The antibody Fv covered a largely helical surface of a Saprospiraceae helix-turn-helix transcriptional regulator, made up of the N-terminal segment, a glutamate-bearing central stretch, and the C-terminal helix with its tail.

The target sequence was: MSHPSNYLRIYRKKSPLTQSDMGFLIGLKEVSNISRYEKGQRQPTIEFLLNYHHIFELSIESFYEPQSELIKGHLTERIQMLILEIKKSNNTLKNNPRINFLEQIIIRLTNYINQ

The starting Fv sequence was: VH: EVQLVQSGAEVKKPGESLKISCKGSGYSFTNYLIGWVRQMPGKGLEWMGIINPFVSKTRYSPSFQGQVTISADKSITTAYLQWSSLKASDTAMYYCARLEQQPLKSRFDLWGQGTLVTVSS VL: DIVMTQTPLSSPVTLGQPASISCRSSQSLQKSPLRNLLSWLQQRPGQPPRLLIYEASNRDSGVPDRFSGSGAGTDFTLKISRVEAEDVGVYYCMQLLQAPVTFGGGTKVEIK

Folding the sequences together gives this model.
Amino acid sequence: MSHPSNYLRIYRKKSPLTQSDMGFLIGLKEVSNISRYEKGQRQPTIEFLLNYHHIFELSIESFYEPQSELIKGHLTERIQMLILEIKKSNNTLKNNPRINFLEQIIIRLTNYINQ
Amino acid sequence: EVQLVQSGAEVKKPGESLKISCKGSGYSFTNYLIGWVRQMPGKGLEWMGIINPFVSKTRYSPSFQGQVTISADKSITTAYLQWSSLKASDTAMYYCARLEQQPLKSRFDLWGQGTLVTVSS
Amino acid sequence: DIVMTQTPLSSPVTLGQPASISCRSSQSLQKSPLRNLLSWLQQRPGQPPRLLIYEASNRDSGVPDRFSGSGAGTDFTLKISRVEAEDVGVYYCMQLLQAPVTFGGGTKVEIK
Repeated sequence: MSHPSNYLRIYRKKSPLTQSDMGFLIGLKEVSNISRYEKGQRQPTIEFLLNYHHIFELSIESFYEPQSELIKGHLTERIQMLILEIKKSNNTLKNNPRINFLEQIIIRLTNYINQ
Repeated sequence: EVQLVQSGAEVKKPGESLKISCKGSGYSFTNYLIGWVRQMPGKGLEWMGIINPFVSKTRYSPSFQGQVTISADKSITTAYLQWSSLKASDTAMYYCARLEQQPLKSRFDLWGQGTLVTVSS
Repeated sequence: DIVMTQTPLSSPVTLGQPASISCRSSQSLQKSPLRNLLSWLQQRPGQPPRLLIYEASNRDSGVPDRFSGSGAGTDFTLKISRVEAEDVGVYYCMQLLQAPVTFGGGTKVEIK
């Protein structure tokens, strides 16, 4: 089962606002870009996303949870590889703080079950 | 091929220690969390806790905090559940299960065969 | 703790007939708009639990299509469209939203 690439449309449709209303509020000349952004066919600008953030009171990550989850998985794998590479060196004074920092990131990214 | 294989059944007396194992094979062990689940005779399932074997970080159910120790040795792809002093009430079947860390797929997709622990005088 | 309540406790079913199992949670299991962190497990007699459904409605690999999950928020259902002899066992719902992970009390499916 596939997921949409973002939740922009889902959250807008939970409000009474139309794509036309969003175009007016943001100041876009072409409302059709909103449809493309919402479908994941085009990447919106940071300015566009900050308008959704302020209008709907949701973090940008909330709109992009599907992509954020993919990034967490990939990043976790890359962090593990980096830790193993750093451990090949004997410079413990420099490397131990680096490894500790990276391990704390893994703990945070892999905390799948909330408290 | 992809499996969790648990150590064999145990018959113990109250006060004895015990360490049971769960060996993962056929997959990248440190890319999954390992959870432990208790099933008392004729009863349902109870989550005991979970470990991330790459960083050795554990989280316990409050009901089991201080009662058991969950650990892992990633070099032999094995997780452990251990008691320092067994009670008769620890008589149960114990399962390990892995939690998939892949995006958008929060699930315990693979379960061990179980380890029966019997604690009696 | 999130309390998971399953009904019925026992579901005797004639072979080939449908079965329906309900699971209700004491709070919403919705992590995000399309994700509800509810799994269904099957435990056949003398066997370990087996994952059937994850995130409310996704069948795990190798699970027959007669099993389907639905629901969102606090109210979830597992359906077996045509019960077979191999479907005898106890079915559990399980929430993964927050620690401690909690299970429903189980529903025994048996052939009458």

All structures and effects on binding were computed from modelled interfaces, not measured. Residues were numbered sequentially along each chain, and each round was compared with the best design so far, termed the baseline.

With heavy-chain p.Ile50Asp/p.Asn52Leu/p.Lys57His, the Fv was predicted to bind more avidly, and this variant became the baseline. Within CDR-H2, Leu52 replaced a hydrogen bond to target Thr110 with packing, plausibly suited to threonine's methyl group. Heavy-chain His57 lay against target Ile107 as the lysine had, while the new aspartate made no lasting contact. No single change could be credited.

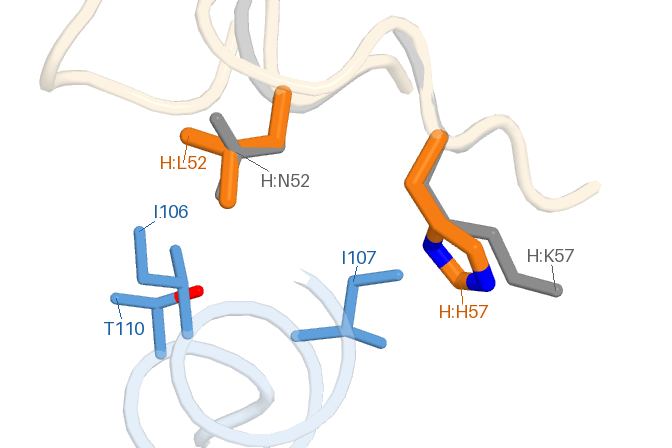
Heavy-chain p.Asn52Leu/p.Lys57His near target Ile106, Ile107 and Thr110, with old side chains gray, new ones orange and target residues blue. Throughout, dashed lines are the polar contacts of just the one model drawn; a bond that most other predictions lack is treated as absent in the text.

In silico, the affinity of the heavy-chain p.Val55Lys/p.Arg59Leu variant declined relative to the baseline. In CDR-H2, Lys55 gained a salt bridge to target Glu103 but lost the valine's contact with Ile106. The leucine gave up the arginine's hydrogen bonds to target Asn111 and the Ile113 backbone, losses that may have outweighed the new charge pair.

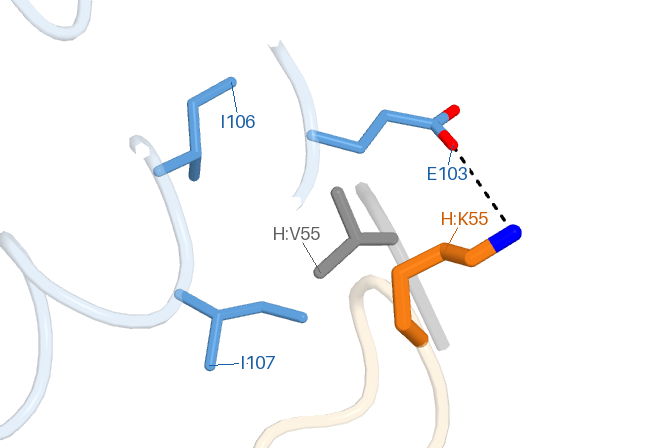
Heavy-chain p.Val55Lys near target Glu103, Ile106 and Ile107.

Heavy-chain p.Phe54His/p.Leu99Trp with light-chain p.Arg35Trp severely compromised predicted affinity. The phenylalanine had rested on target Gln80 and Ile106 and the leucine on Tyr112, while the CDR-L1 arginine had paired with Glu65 and Glu69. The variant could not be placed reliably, so its contacts were unknown.

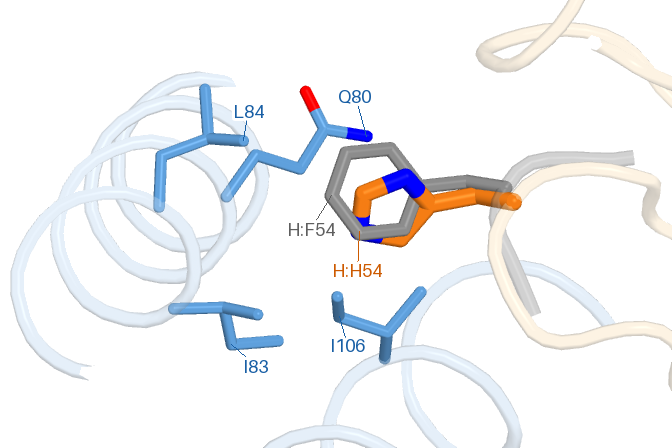
Heavy-chain p.Phe54His near target Gln80, Ile83, Leu84 and Ile106.

Following heavy-chain p.Asn31Ser/p.Gln102Phe, the modelled complex showed improved binding, and both changes were carried forward. In CDR-H3, Gln102 had made no persistent contact, whereas Phe102 settled against target Glu69, Lys72, Gly73, Leu109 and Thr110. Glycine's lack of a side chain probably left room for a ring to bridge the two target segments. In CDR-H1, Ser31 lost the asparagine's hydrogen bond to target Gln80.

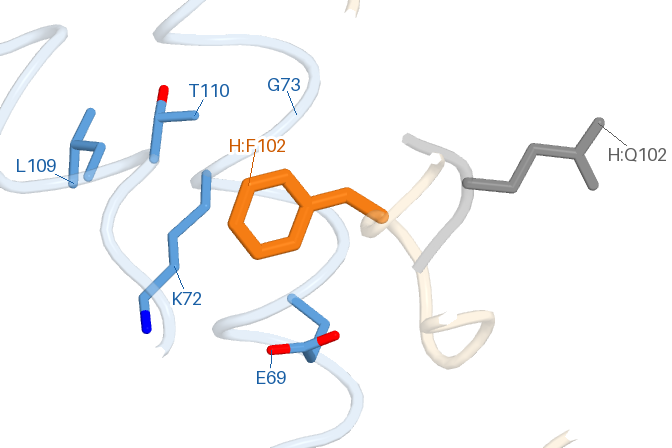
Heavy-chain p.Gln102Phe near target Glu69, Lys72, Gly73, Leu109 and Thr110.

For heavy-chain p.His57Pro with light-chain p.Arg35Leu/p.Leu97Ala, the affinity prediction was a steep decline from the baseline. The histidine had contacted target Ile107, the arginine had bridged Glu65 and Glu69, and the CDR-L3 leucine had only grazed the tail. No dependable pose emerged, leaving lost charge and a proline-distorted CDR-H2 as possible causes.

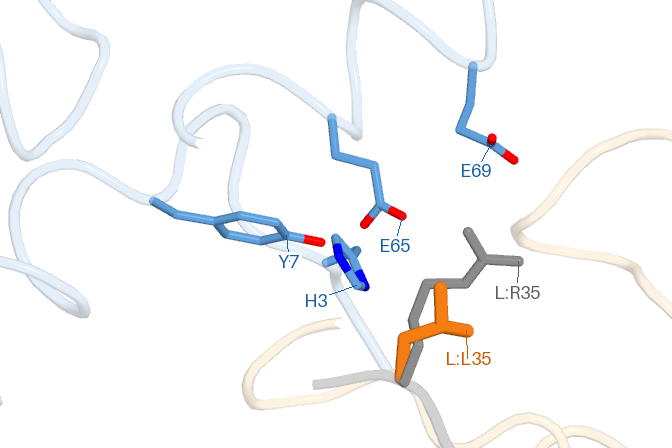
Light-chain p.Arg35Leu, overlaid on the baseline pose, near target Glu65 and Glu69.

As far as predicted binding went, heavy-chain p.Phe102Gln/p.Leu104Asn with light-chain p.Arg35Ile was highly detrimental. All three original side chains had met target Glu69, two through packing and one through charge. Weakening that cluster was a plausible cause, although the variant's own position remained uncertain.

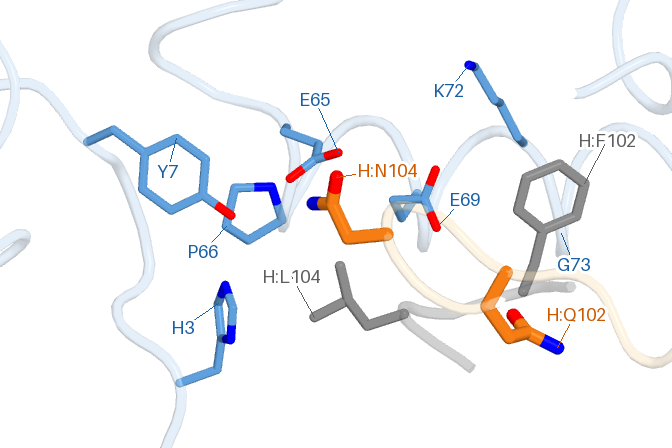
Heavy-chain p.Phe102Gln/p.Leu104Asn, overlaid on the baseline pose, near target His3, Glu69, Lys72 and Gly73.

With light-chain p.Arg35His/p.Gln98Ile, the Fv was expected to bind less avidly. Histidine, shorter than arginine and mostly uncharged, lost the salt bridges to target Glu65 and Glu69 and merely brushed His3 and Tyr7. Light-chain position 98 stayed marginal, making the missing charge pairs the likelier explanation.

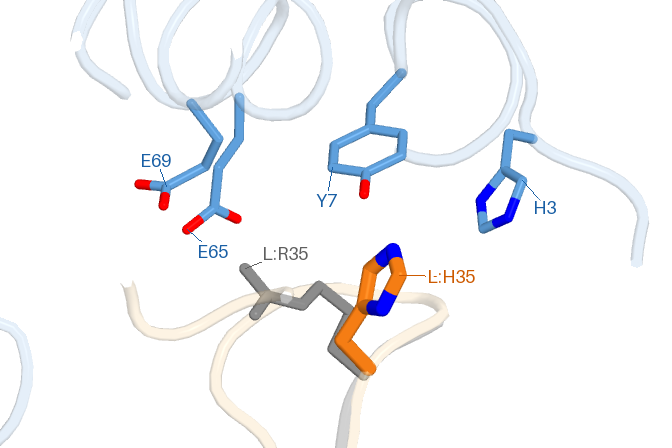
Light-chain p.Arg35His near target His3, Tyr7, Glu65 and Glu69.

In silico, the affinity of the variant combining heavy-chain p.Phe102Asn with light-chain p.Leu96Tyr/p.Ala99Phe fell far below the baseline. The small, polar asparagine held none of the ring's contacts around target Gly73, probably the main cost. In CDR-L3, Tyr96 lost the leucine's packing against target Tyr112, while the phenylalanine met Ile113 as the alanine had.

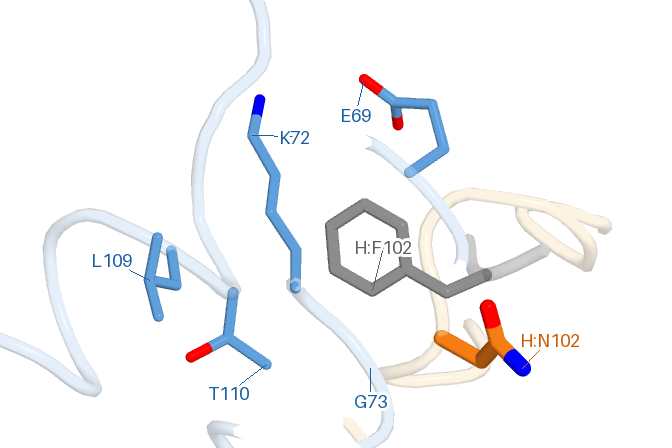
Heavy-chain p.Phe102Asn near target Glu69, Lys72, Gly73, Leu109 and Thr110.

Heavy-chain p.Phe54Ser/p.Phe102Ile with light-chain p.Gln98Leu sharply reduced computed affinity. Besides the peripheral glutamine, this round removed one ring from target Gln80, Ile83, Leu84 and Ile106 and another from the Gly73 site. Serine and branched isoleucine may have been poor substitutes for flat aromatic faces, but no trustworthy pose was available to show this.

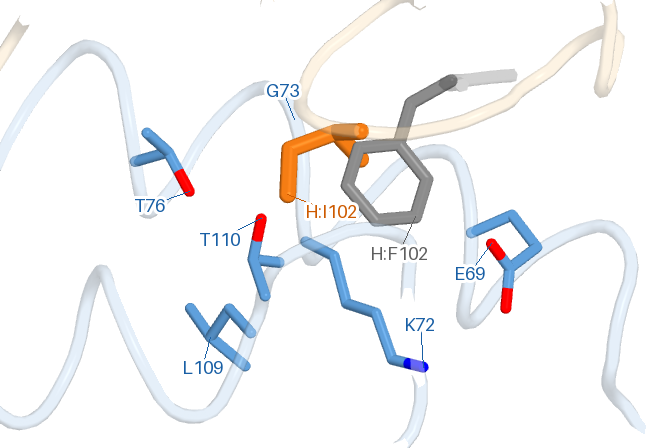
Heavy-chain p.Phe102Ile near target Glu69, Gly73, Thr76 and Leu109.

Following light-chain p.Pro33Ile/p.Val101Ile, modelled binding was essentially unchanged, and the baseline was kept. In CDR-L1, Ile33 retained target Tyr7 and Tyr11 while trading Ile10 for Lys14. In CDR-L3, Ile101 pressed against target Tyr112, which the valine had only skimmed. Both sites appeared to tolerate a somewhat larger nonpolar residue.

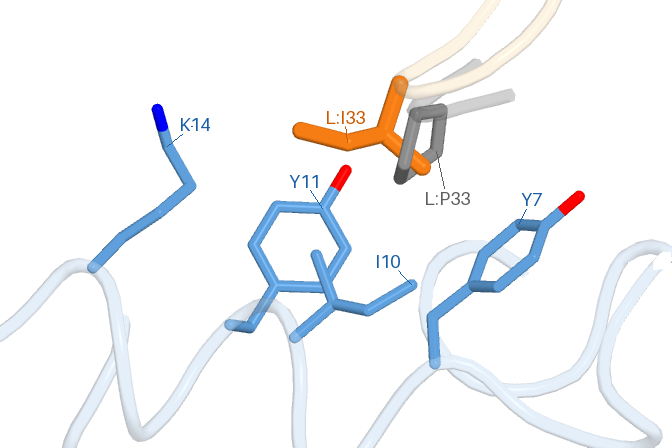
Light-chain p.Pro33Ile near target Tyr7, Ile10, Tyr11 and Lys14.

For heavy-chain p.Ser31Asn/p.Asp50Ile/p.Leu99Phe, the affinity prediction was an improvement, establishing a new baseline. The restored heavy-chain Ile50 packed against target Tyr112, which the aspartate had scarcely reached, and CDR-H3 Phe99 took over the leucine's contact with the same tyrosine. A more hydrophobic setting probably suited that ring. Heavy-chain Asn31 remained peripheral, although neighbouring Thr30 gained a hydrogen bond to target Gln80.

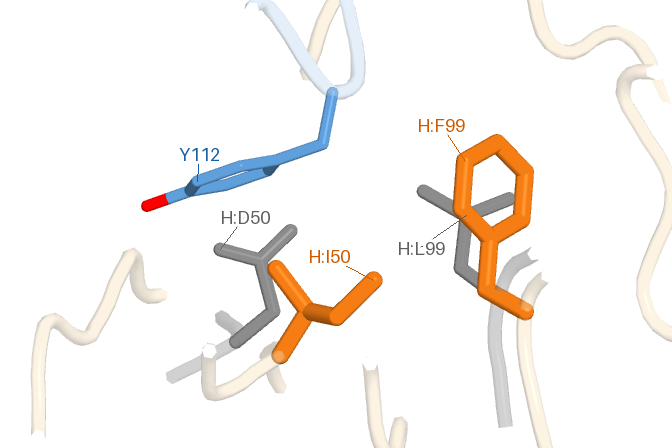
Heavy-chain p.Asp50Ile/p.Leu99Phe near target Tyr112.

In terms of predicted binding, heavy-chain p.Gln101Asn with light-chain p.Leu34Val/p.Val101Trp was detrimental. The asparagine, one methylene shorter, lost the glutamine's hydrogen bond to the target Asn111 backbone. Light-chain Val34 exchanged target Ile10 for Tyr7, and the tryptophan met Tyr112 instead of Ile113. Any of these shifts could have contributed.

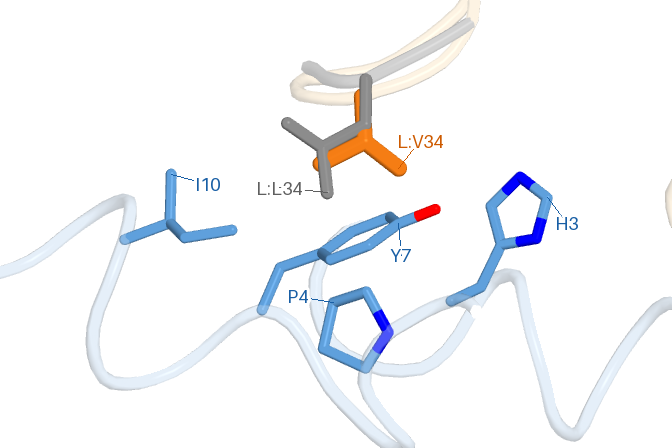
Light-chain p.Leu34Val near target His3, Pro4, Tyr7 and Ile10.

With heavy-chain p.Arg59Val and light-chain p.Leu34Asn, the Fv was predicted to bind less tightly. The valine still touched target Tyr112 but lacked the arginine's contact with Gln115 and its hydrogen bond to the Ile113 backbone. The asparagine surrendered the leucine's packing against target His3, Pro4 and Ile10, a patch that seemed to prefer a nonpolar partner.

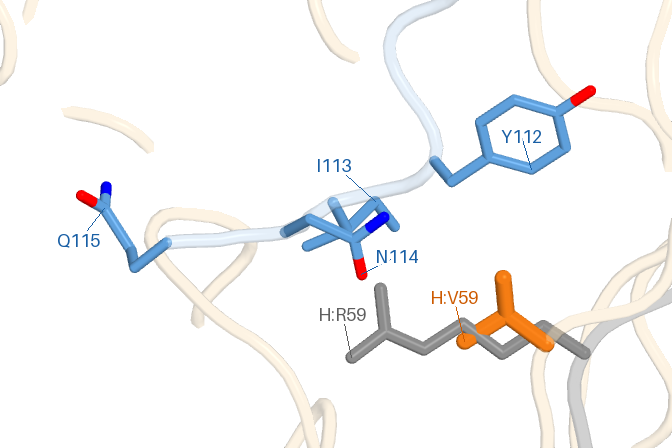
Heavy-chain p.Arg59Val near target Tyr112, Ile113, Asn114 and Gln115.

In silico, pairing heavy-chain p.Arg59Val with light-chain p.Arg35Tyr lowered affinity relative to the baseline. The valine packed against target Ile113 without the arginine's hydrogen bond. The tyrosine hydrogen-bonded to target His3 but could not replace the salt bridges to Glu65 and Glu69, consistent with a need for positive charge there.

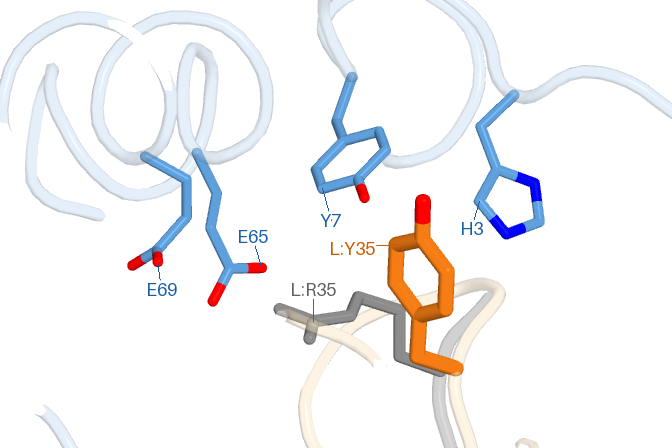
Light-chain p.Arg35Tyr near target His3, Tyr7, Glu65 and Glu69.

Heavy-chain p.Val55Ala/p.Phe102Leu with light-chain p.Pro33Asp greatly compromised computed affinity. The valine had covered target Glu103 and Ile107, the phenylalanine the Gly73 site, and the proline Tyr7, Ile10 and Tyr11. Reduced packing and a charge beside nonpolar residues were plausible penalties, though the modelled placement was too uncertain to confirm either.

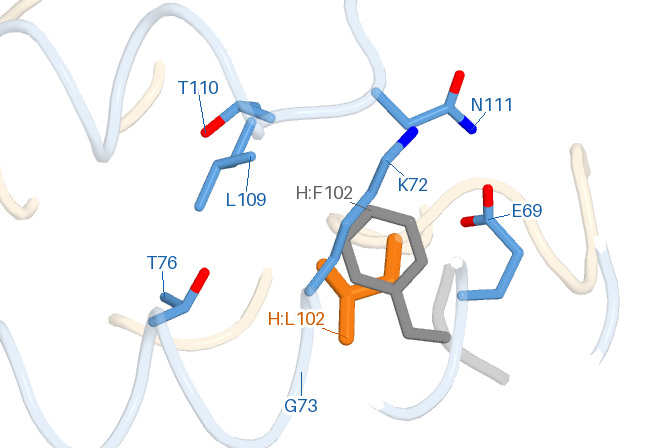
Heavy-chain p.Phe102Leu near target Glu69, Gly73, Leu109 and Thr110.

Following heavy-chain p.Phe102Gln/p.Pro103Ala with light-chain p.Gln98Glu, the modelled complex showed impaired binding. Of the ring's contacts, heavy-chain Gln102 kept only target Gly73, and the alanine loosened the proline's hold on Glu69 and Leu70. The new glutamate stayed peripheral, while light-chain Arg35 lost its salt bridge to target Glu69.

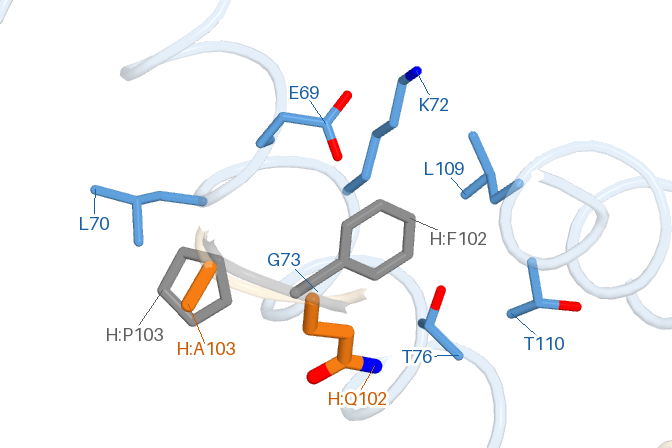
Heavy-chain p.Phe102Gln/p.Pro103Ala near target Glu69, Leu70 and Gly73.

As far as predicted binding went, heavy-chain p.Thr30Asn/p.Leu104Gly with light-chain p.Leu34Gly was strongly detrimental. The heavy-chain leucine had covered target His3, Pro66 and Glu69, and the light-chain leucine His3, Pro4 and Ile10. The glycines left almost none of this packing and may have made both loops more flexible. Heavy-chain Asn30 kept only the backbone hydrogen bond to target Gln80.

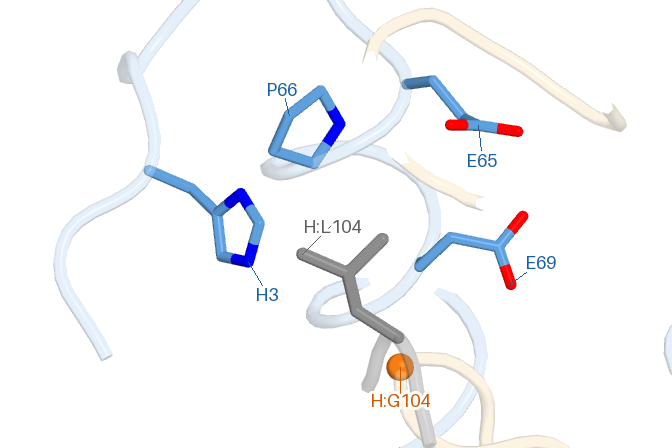
Heavy-chain p.Leu104Gly near target His3, Glu65, Pro66 and Glu69.

The best design overall, from the eleventh round, carried heavy-chain p.Asn52Leu/p.Lys57His/p.Leu99Phe/p.Gln102Phe and an unchanged light chain. Its predicted binding was far better than that of the starting Fv, and its interface was modelled with moderate confidence.

Its sequence was: VH: EVQLVQSGAEVKKPGESLKISCKGSGYSFTNYLIGWVRQMPGKGLEWMGIILPFVSHTRYSPSFQGQVTISADKSITTAYLQWSSLKASDTAMYYCARFEQFPLKSRFDLWGQGTLVTVSS VL: DIVMTQTPLSSPVTLGQPASISCRSSQSLQKSPLRNLLSWLQQRPGQPPRLLIYEASNRDSGVPDRFSGSGAGTDFTLKISRVEAEDVGVYYCMQLLQAPVTFGGGTKVEIK

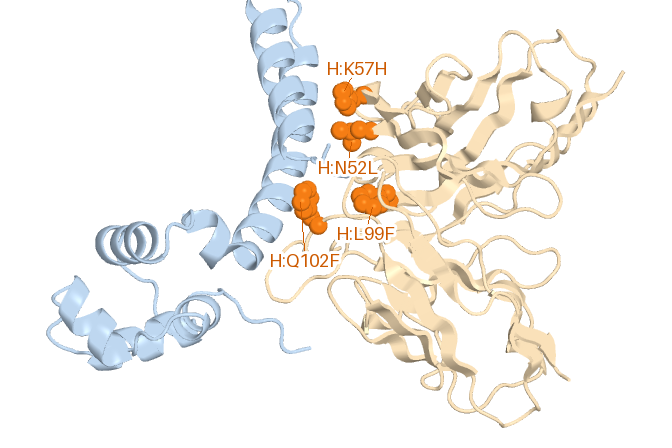
The whole complex, with the target pale blue, the Fv pale orange and side chains differing from the start as orange spheres.

Because changes always came in groups, the preference at each position remained an inference. The predictions favored aromatic rings at heavy-chain position 102, between target Gly73 and Leu109, and at heavy-chain position 54, against target Ile83 and Ile106. They also favored hydrophobic residues at heavy-chain positions 50, 52 and 99 around target Thr110 and Tyr112, with nonpolar packing from heavy-chain Pro103 and Leu104 and light-chain positions 33 and 34. The preferred polar anchors were long side chains: light-chain Arg35 facing target Glu65 and Glu69, and heavy-chain Arg59 and Gln101 reaching the backbone of the target's tail. The predictions argued against removing either arginine, replacing heavy-chain Phe102 with a polar or aliphatic residue, or substituting small or polar side chains for heavy-chain Leu104 and light-chain Leu34.